Side-chain substitutions in a helical minibinder against an Xre/MbcA/ParS-like toxin-binding domain

The target is an antitoxin Xre/MbcA/ParS-like toxin-binding domain-containing protein from Actinomycetes; the chain used here may be one domain of it. Antitoxins of this kind typically neutralize a partner toxin.

Target sequence: MAYRRAITLDVREVTRRLNASLGGTLVSALAGSSDTKSSHKWAKSTGPNPRPETVKRLYFAYEQWQKVSEAEGEHTARVWFIGANPWLGYDTPVNAIREGRLPEVATAAQALVDDSFSG

The binder is a 91-residue helical minibinder, and its starting sequence serves as the first template.

Starting binder sequence: MSLKEKLKKLKEEMNKLLKEIAGMKNAEEVLKFAEESGKSPQERIAEKNMLGYELMDDPEFDPEDEELKKLADEIMEIMKEIAKAYAKLNQ

Predicted structure:
């Protein structure tokens, strides 16, 4: 199935946007890299292609970033990614994404959005 | 302060935070920590993690500098240890 659409961003643009929003070290970490500069390398048109699991984590993180930042603002969203989260057993979203625990993170993000909406 | 000195100071502060959290036994001690310091353990964790990522994003952070790389690796490991200690407290 072709997932290529006019509105679908490629992974390099997603990575560039994540870097601008969260910083390259955090993005490299959530993507599973031990190299703090990996996300800047992936963002370049001439850079290495990230592995499929890395691509999945990058797109997922971007989706959560948009959801949380639209509901709470960018500062709160940055704090959310790095803070202990009860929905994640007090692990951080960054580490949970690194470990591939994506459904748990999506639930945590939705819980925050639902609280914001109810207030 | 140089970037290296800032990372060393952060490492020391995060190890202290880890020791404080690992020494807490229950929710009452968490509340007492918050009352005495003016910030909850969750707030302190987020602040230290944020500073760590900001320092590692500093343009002067050279990943080929072995001491900076080691400090960054150590700080990221301490982030995980703090998360584990805090999670244990809330079980």
């Amino acid at each position: 199935m072709a997932y290529r659409r006019a509105i679908t961003l490629d992974v390099r643009e997603v990575t560039r946007r994540l870097n601008a929003s969260l910083g390259g070290t955090l993005v490299s970490a959530l993507a599973g890299s031990s190299d703090t500069k990996s996300s800047h390398k992936w963002a370049k048109s001439t850079g290495p292609n990230p592995r499929p699991e890395t691509v999945k984590r990058l797109y997922f993180a971007y989706e959560q970033w948009q959801k949380v930042s639209e509901a709470e603002g960018e500062h709160t969203a940055r704090v959310w990614f790095i803070g202990a989260n009860p929905w994640l057993g007090y692990d951080t979203p960054v580490n949970a994404i690194r470990e591939g625990r994506l459904p748990e993170v999506a639930t945590a993000a939705q819980a925050l959005v639902d609280d914001s909406f109810s207030g | 302060m140089s970037l290296k000195e800032k990372l060393k100071k952060l490492k020391e502060e995060m190890n202290k935070l880890l020791k404080e959290i690992a020494g807490m036994k229950n929710a009452e001690e968490v509340l007492k920590f918050a009352e005495e310091s003016g910030k909850s353990p969750q707030e302190r964790i987020a602040e230290k993690n944020m500073l760590g990522y900001e320092l590692m994003d500093d343009p002067e952070f050279d990943p080929e500098d072995e001491e900076l790389k080691k400090l960054a690796d150590e700080i990221m490991e301490i982030m995980k240890e703090i998360a584990k200690a805090y999670a244990k407290l809330n079980q």

The site on the target combines helical residues (Gly24, Thr25, Leu26, Ala29, Lys37, Arg78, Val79, Ile82, Val94, Asn95, Arg98) with loop residues (Gly23, Ser34, Thr36, Gly83, Ala84, Gly89, Tyr90, Asp91, Thr92). It offers a greasy patch around Leu26, Val79 and Ile82, exposed backbone near Gly23 to Thr25 and at Ala84, a basic residue at Arg98, and an aromatic ring at Tyr90. The binder meets it mainly with helices 3 and 4. Structures and outcomes alike are computed; no affinity is measured here. Each variant is compared with the current template, which is replaced only when a variant is predicted to be beneficial.

1. The variant p.Met50Asn + p.Phe61Ile + p.Ala87Glu alters three regions of the binder. In the template, Met50 on helix 3 lies against target Val79 and Ile82, Phe61 in the loop lightly touches target Thr36 and Lys37, and Ala87 on helix 4 grazes target Gly89 and Tyr90. The combination is predicted to be strongly deleterious, so the template stays. The model finds no reliable placement for the variant, and no new contacts can be read. A likely contributor is the polar Asn50 facing a hydrophobic patch, though the three substitutions are not separated.

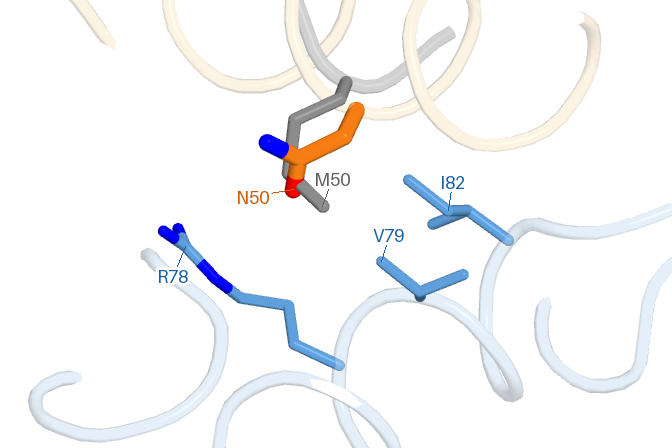
Close-up of p.Met50Asn, with the old side chain in gray, the new one in orange and target residues Arg78, Val79 and Ile82 in blue. Dashes in these pictures mark polar contacts in a single prediction; the text counts only contacts that most of the models share.

2. The variant p.Tyr53Trp + p.Ala87Met enlarges two side chains. Tyr53, on helix 3, packs against target Thr25, Leu26 and Ile82; Ala87 makes only light contact with target Gly89 and Tyr90. The prediction is again strongly deleterious, and the template is kept. No dependable pose emerges. Trp is bulkier than Tyr and may not fit the space between the target's helices, but the contribution of Met87 remains open.

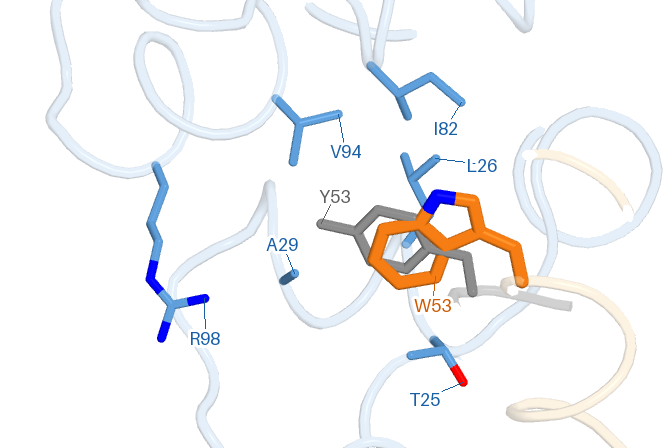
Close-up of p.Tyr53Trp beside target residues Thr25, Leu26 and Ile82.

3. The variant p.Ala46Trp + p.Asp57Tyr places two aromatic residues on helix 3. Ala46 brushes target Val79, Ile82 and Gly83. Asp57 packs on target Gly23 and hydrogen-bonds to the backbone of Gly24 and Thr25, and to Thr25 itself. This pair is predicted to be strongly deleterious and is not carried forward. The binder adopts a different pose, in which Trp46 covers target Arg78, Val79 and Ile82 while Tyr57 lies on Ala29 and Arg98. The added bulk may displace the original arrangement, at the cost of the acidic side chain's hydrogen bonds.

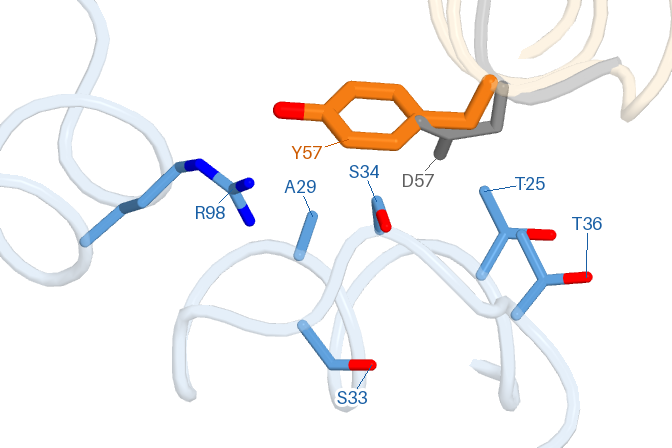
Close-up of p.Asp57Tyr, the old binder laid onto the new pose, with target residues Thr25, Ala29, Thr36 and Arg98.

4. The variant p.Tyr53Ile + p.Glu54Gln changes neighbouring residues on helix 3. Tyr53 holds its place against target Thr25, Leu26 and Ile82, whereas Glu54 has no steady partner on the target. The computed outcome is strongly deleterious; the template remains as it was. The variant's pose is unreliable. Since Glu54 lies outside the steady contacts, suspicion falls on position 53, where Ile is smaller and lacks the aromatic ring, but the pair does not prove it.

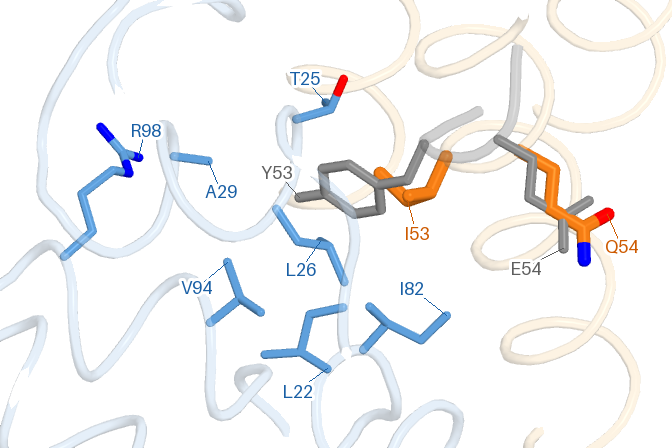
Close-up of p.Tyr53Ile + p.Glu54Gln near target residues Thr25, Leu26 and Ile82.

5. The variant p.Gln42Ser + p.Asp57Ser + p.Lys80Gln touches three polar positions. Gln42 hydrogen-bonds to the backbone of target Ala84, Asp57 makes its hydrogen bonds around target Gly24 and Thr25, and Lys80 on helix 4 sits close to target Arg98, a residue of like charge. The variant is predicted to be strongly deleterious, and none of its substitutions is retained. No trustworthy pose is available. Ser is shorter than either Gln or Asp, so both hydrogen-bonding sites may be weakened; easing the charge clash at position 80 evidently does not make up for this.

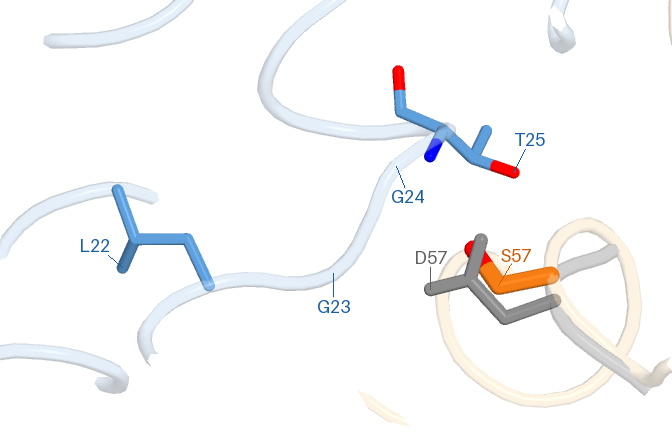
Close-up of p.Asp57Ser, the variant laid onto the template's pose, with target residues Gly23, Gly24 and Thr25.

6. The variant p.Met14Lys + p.Ser37Asn + p.Met76Glu spans helices 1, 2 and 4. Met14 and Ser37 have no steady contact with the target; Met76 lightly touches target Thr25 and Ala29. The combination is predicted to be neutral, and the template is not replaced. Glu76 forms a modelled salt bridge with target Arg98, and the unchanged Ala87 now packs on target Tyr90. The opposite charges explain the salt bridge, but these apparent gains bring no clear improvement, and the contacts do not show why.

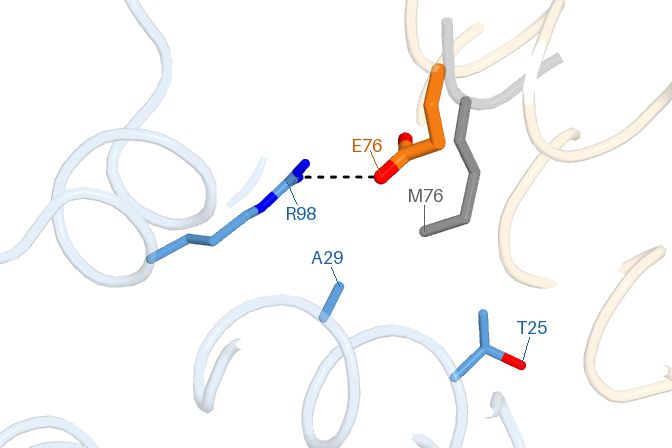
Close-up of p.Met76Glu with target residues Thr25, Ala29 and Arg98.

7. The variant p.Tyr53His + p.Pro63Lys pairs a helix 3 substitution with one in the loop. Tyr53 contacts target Thr25, Leu26 and Ile82, and Pro63 rests on target Lys37. Computation marks the variant as strongly deleterious, leaving the template in place. The pose cannot be trusted. Two causes are plausible: His is smaller and more polar than Tyr, and Lys63 would bring a positive charge towards target Lys37.

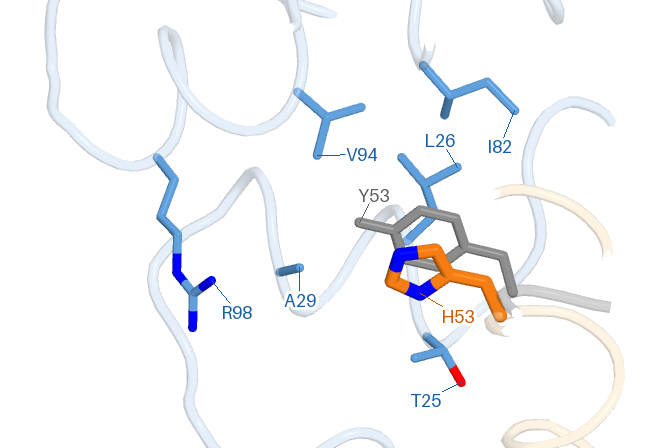
Close-up of p.Tyr53His with target residues Thr25, Leu26 and Ile82.

8. The variant p.Met56Ile + p.Lys80Trp affects helices 3 and 4. Met56 packs on target Thr25, while Lys80 lies near the like-charged target Arg98. The pair is predicted to be beneficial, and both substitutions enter the template. Ile56 now reaches target Thr25 and Thr36, and Trp80 covers Asn95 and Arg98; the hydrogen bond from Gln42 to the Ala84 backbone is lost. Replacing a repelling charge with a broad aromatic surface is a reasonable explanation, though the share due to Ile56 is unknown.

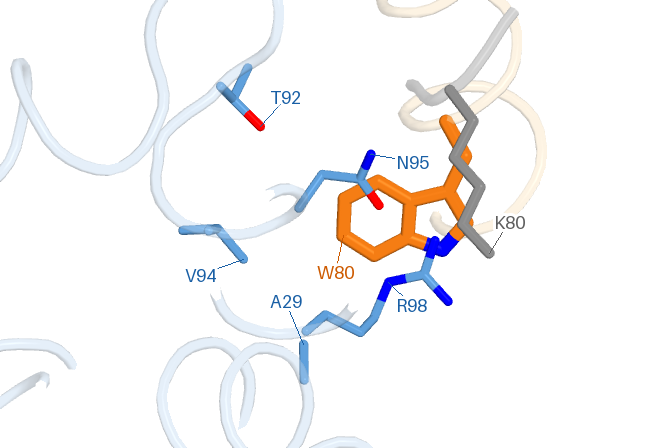
Close-up of p.Lys80Trp with target residues Val94, Asn95 and Arg98.

9. The variant p.Tyr53Phe + p.Ile56Met + p.Trp80Lys restores the starting residues at positions 56 and 80 and removes the hydroxyl at position 53. In the template, Tyr53 packs on target Thr25, Leu26 and Ile82, Ile56 on Thr25 and Thr36, and Trp80 on Asn95 and Arg98. The variant is predicted to be plainly deleterious and is set aside. Phe53 keeps all three of its neighbours, but Met56 loses Thr36, Lys80 again faces Arg98, and Met76 no longer packs on Thr25. The returning like charge probably contributes.

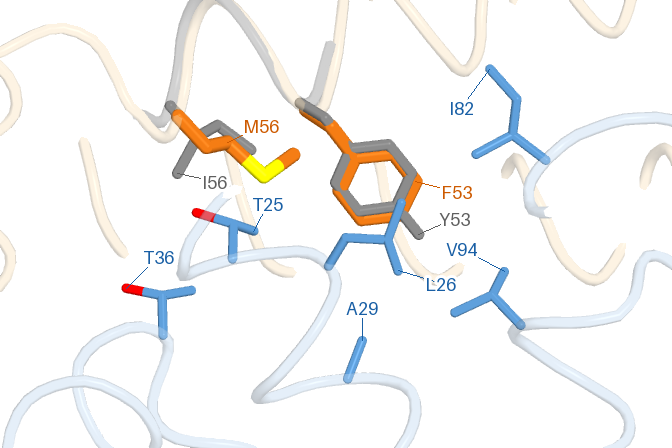
Close-up of p.Tyr53Phe + p.Ile56Met with target residues Thr25, Leu26, Thr36 and Ile82.

10. The variant p.Tyr53Phe + p.Met76Asp combines loss of a hydroxyl on helix 3 with a new acid on helix 4. Tyr53 sits against target Thr25, Leu26 and Ile82; Met76 packs on target Thr25. A strongly deleterious effect is predicted, and the template is unchanged. The model gives no settled pose. Asp76 is shorter and far more polar than Met, which may strip away hydrophobic contact, but the effect of Phe53 cannot be excluded.

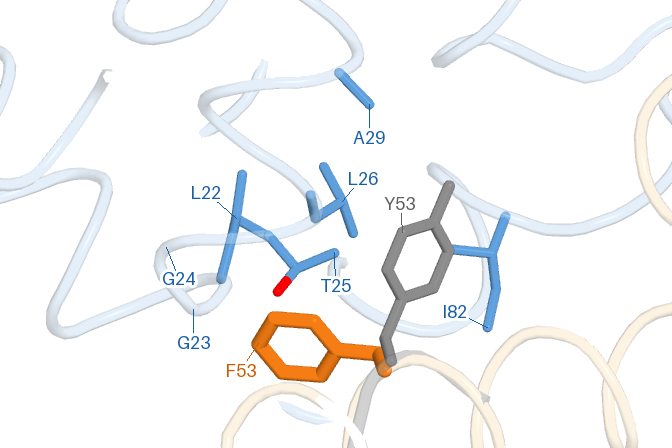
Close-up of p.Tyr53Phe, the variant laid onto the template's pose, with target residues Thr25, Leu26 and Ile82.

11. The variant p.Ile56Met + p.Pro63Ala + p.Met76Asn modifies three packing residues. Ile56 touches target Thr25 and Thr36, Pro63 covers target Lys37, and Met76 lies on target Thr25. The combination is predicted to be strongly deleterious, so none of it is carried forward. Met56 keeps only Thr25, while Ala63 and Asn76 have no steady target contact. The smaller Ala and the polar Asn plausibly leave the site less well covered, with no way to rank the three losses.

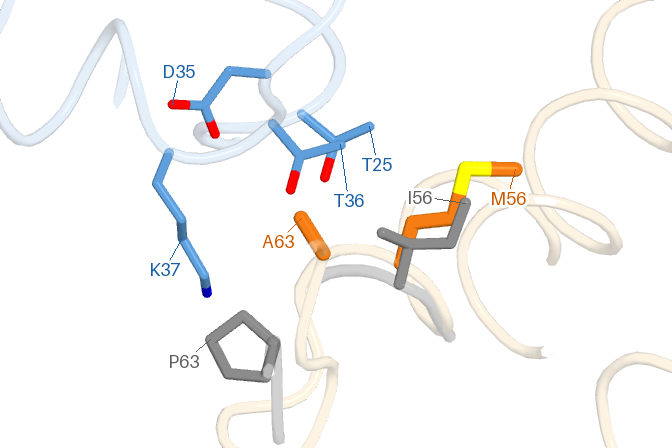
Close-up of p.Ile56Met + p.Pro63Ala with target residues Thr25, Thr36 and Lys37.

12. The variant p.Asp57Gly + p.Asn90Gln removes one side chain and lengthens another. Asp57 packs on target Gly23 and hydrogen-bonds to Thr25 and its backbone; Asn90, near the end of helix 4, packs on target Tyr90. The result is predicted to be strongly deleterious, and the template persists. No reliable pose is obtained. Gly has no side chain with which to replace the hydrogen bonds of Asp57, the likelier source of the loss, although Gln90 is not tested separately.

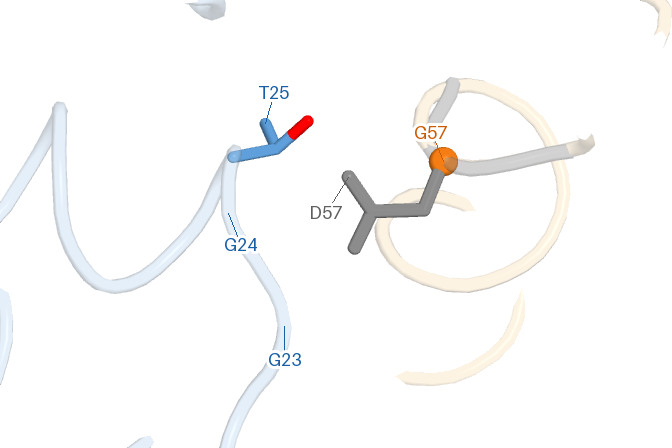
Close-up of p.Asp57Gly, the variant laid onto the template's pose, with target residues Gly23, Gly24 and Thr25.

13. The variant p.Ala83Asn + p.Asn90Met changes two helix 4 positions. Ala83 makes slight contact with target Tyr90 and Asp91, and Asn90 packs on target Tyr90. The variant is predicted to be beneficial and becomes the template. Asn83 packs on target Thr92, Met90 stays on Tyr90, and Ala87 gains contact with Tyr90. Against this, Asn49 loses its packing and hydrogen bond at Ile82, and Tyr86 leaves Tyr90. Greater hydrophobic surface from Met90 may help, but the mixed contacts do not fully account for the result.

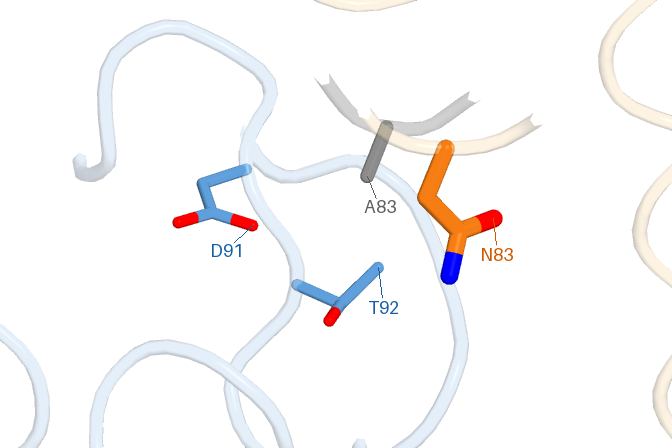
Close-up of p.Ala83Asn with target residues Asp91 and Thr92.

14. The variant p.Asp57Tyr + p.Asp73Glu alters two acids. Asp57 retains its packing on target Gly23 and its hydrogen bonds at Thr25, while Asp73 on helix 4 only grazes target Ser34. The prediction is strongly deleterious; the template is retained. No confident placement results. Tyr is larger than Asp and lacks its negative charge, so it probably cannot replace those hydrogen bonds, though Glu73 may also play a part.

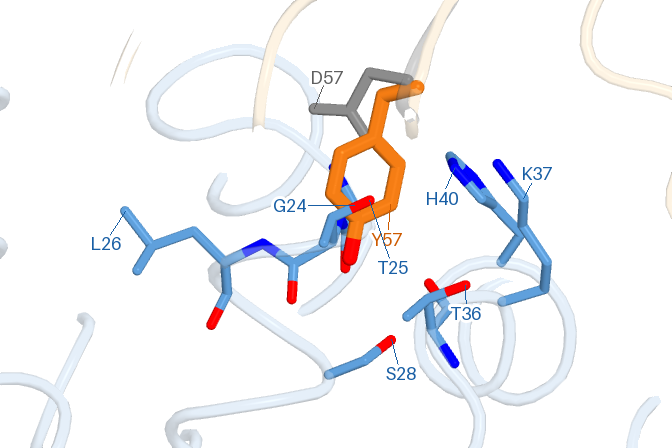
Close-up of p.Asp57Tyr, the variant laid onto the template's pose, with target residues Gly24, Thr25, Thr36 and Lys37.

15. The variant p.Gln42His + p.Ala46Val + p.Ala87Leu enlarges or reshapes three side chains. Gln42 and Ala46 on helix 3 lightly touch target Ala84 and Ile82 respectively, and Ala87 packs on target Tyr90. The trio is predicted to be beneficial, and all three substitutions join the template. His42 packs on target Gly83 and Ala84 and hydrogen-bonds to the Ala84 backbone; Val46 makes light contact with Val79, Ile82 and Gly83; Leu87 covers Tyr90 and Asp91. Added side-chain surface is the probable common factor, with no single substitution isolated.

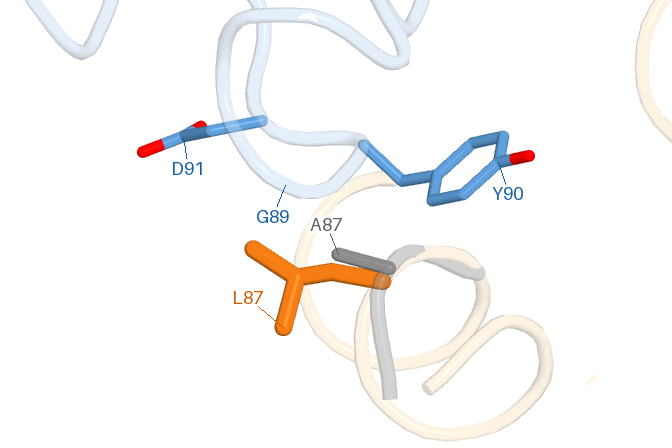
Close-up of p.Ala87Leu with target residues Gly89, Tyr90 and Asp91.

16. The variant p.Tyr53Met + p.Trp80Glu removes two aromatic residues. Tyr53 packs on target Thr25, Leu26 and Ile82, and Trp80 now lies against target Ala29, Val94 and Arg98. It is predicted to be strongly deleterious, and the template does not change. The modelled pose is not dependable. The loss of two aromatic surfaces is a likely reason; an acid near Arg98 offers favourable charge, but evidently not enough to compensate.

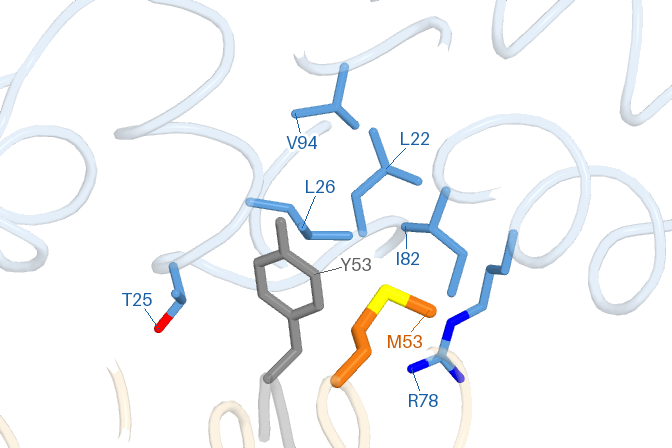
Close-up of p.Tyr53Met with target residues Thr25, Leu26, Ile82 and Val94.

17. The variant p.Asp73Tyr + p.Asn83Leu alters helix 4 at two points. Asp73 skims target Ser34, and Asn83 packs on target Thr92. The computed effect is strongly deleterious, and neither substitution is kept. No stable pose is available for comparison. Leu83 gives up a polar side chain beside a polar threonine, while Tyr73 adds considerable bulk; either could disturb the interface.

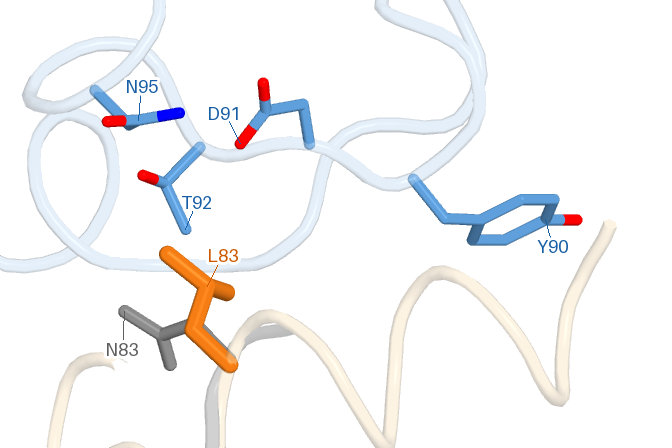
Close-up of p.Asn83Leu, the variant laid onto the template's pose, with target residues Tyr90, Asp91 and Thr92.

18. The variant p.Met50Phe + p.Phe61Leu exchanges hydrophobic residues for other hydrophobic residues. Met50 packs on target Arg78, Val79 and Ile82, and Phe61 lies on target Lys37. The variant is predicted to be strongly deleterious, leaving the template intact. Its pose is uncertain. Hydrophobicity is preserved, so shape is the more likely issue: Phe is more rigid than Met, and Leu lacks the aromatic ring of Phe.

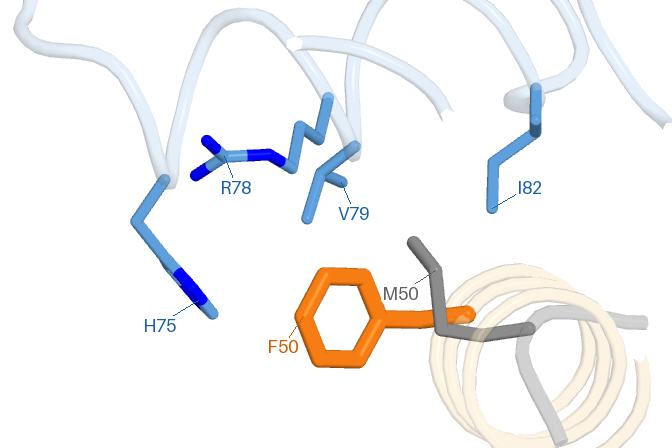
Close-up of p.Met50Phe with target residues Arg78, Val79 and Ile82.

19. The variant p.Asn49Asp + p.Tyr53Ala + p.Phe61Tyr combines a new charge, a truncation and an added hydroxyl. Asn49 barely meets target Ile82, Tyr53 fills its place against target Thr25, Leu26 and Ile82, and Phe61 packs on target Lys37. A strongly deleterious outcome is predicted, and the template stands. No reliable new contacts are available. Ala53 sheds most of the Tyr side chain, a plausible major loss, but the other two substitutions are not excluded.

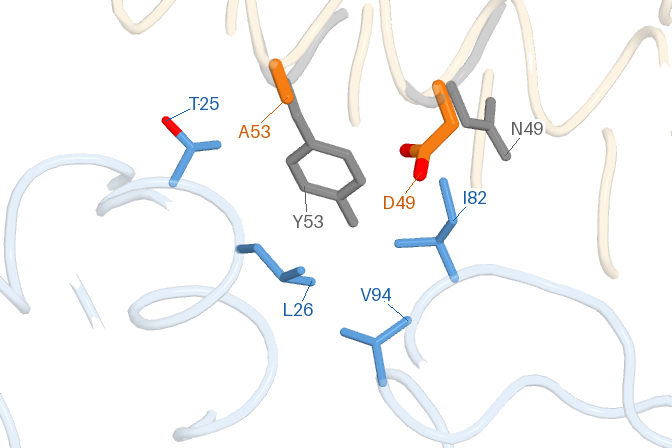
Close-up of p.Tyr53Ala + p.Asn49Asp, the variant laid onto the template's pose, with target residues Thr25, Leu26 and Ile82.

The overall best design is the variant from paragraph 15. It differs from the starting binder by p.Gln42His, p.Ala46Val, p.Met56Ile, p.Lys80Trp, p.Ala83Asn, p.Ala87Leu and p.Asn90Met, and is predicted to be far better than that start, with a confidently modelled interface.

Final binder sequence: MSLKEKLKKLKEEMNKLLKEIAGMKNAEEVLKFAEESGKSPHERIVEKNMLGYELIDDPEFDPEDEELKKLADEIMEIMWEINKAYLKLMQ

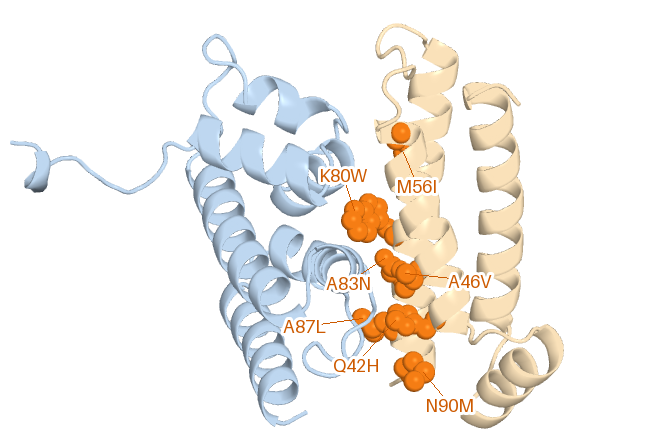
The whole final complex, with the target in pale blue, the binder in pale orange and the side chains that differ from the start as orange spheres.

What this target wants from a binder, as far as the predictions show, is a helix 3 that fills the greasy patch and a helix 4 that covers the rim. At binder position 53 they favor Tyr against target Thr25, Leu26 and Ile82: Trp, Ile, His, Phe, Met and Ala all occur in deleterious variants, though always with other substitutions. At position 57 they favor Asp, whose hydrogen bonds at Thr25 are not evidently replaced by Ser, Gly or Tyr. Position 50 calls for a flexible hydrophobic residue such as Met over Arg78, Val79 and Ile82; variants with Asn or Phe do poorly.

On helix 4, a broad aromatic residue at position 80 suits Ala29, Val94 and Arg98, and a positive charge facing Arg98 is best avoided. Leu87 and Met90 provide hydrophobic cover for Tyr90, while Asn83 sits beside Thr92. His42 and Ile56 add contacts at Ala84 and Thr36. These gains arrive in groups, so their individual worth is unproven. Position 76 tolerates Glu in one neutral combination, whereas variants with Asp or Asn there are deleterious. Near Lys37, keeping Phe61 and Pro63 is the cautious choice, since every variant that changes either is predicted to be worse, but never in isolation.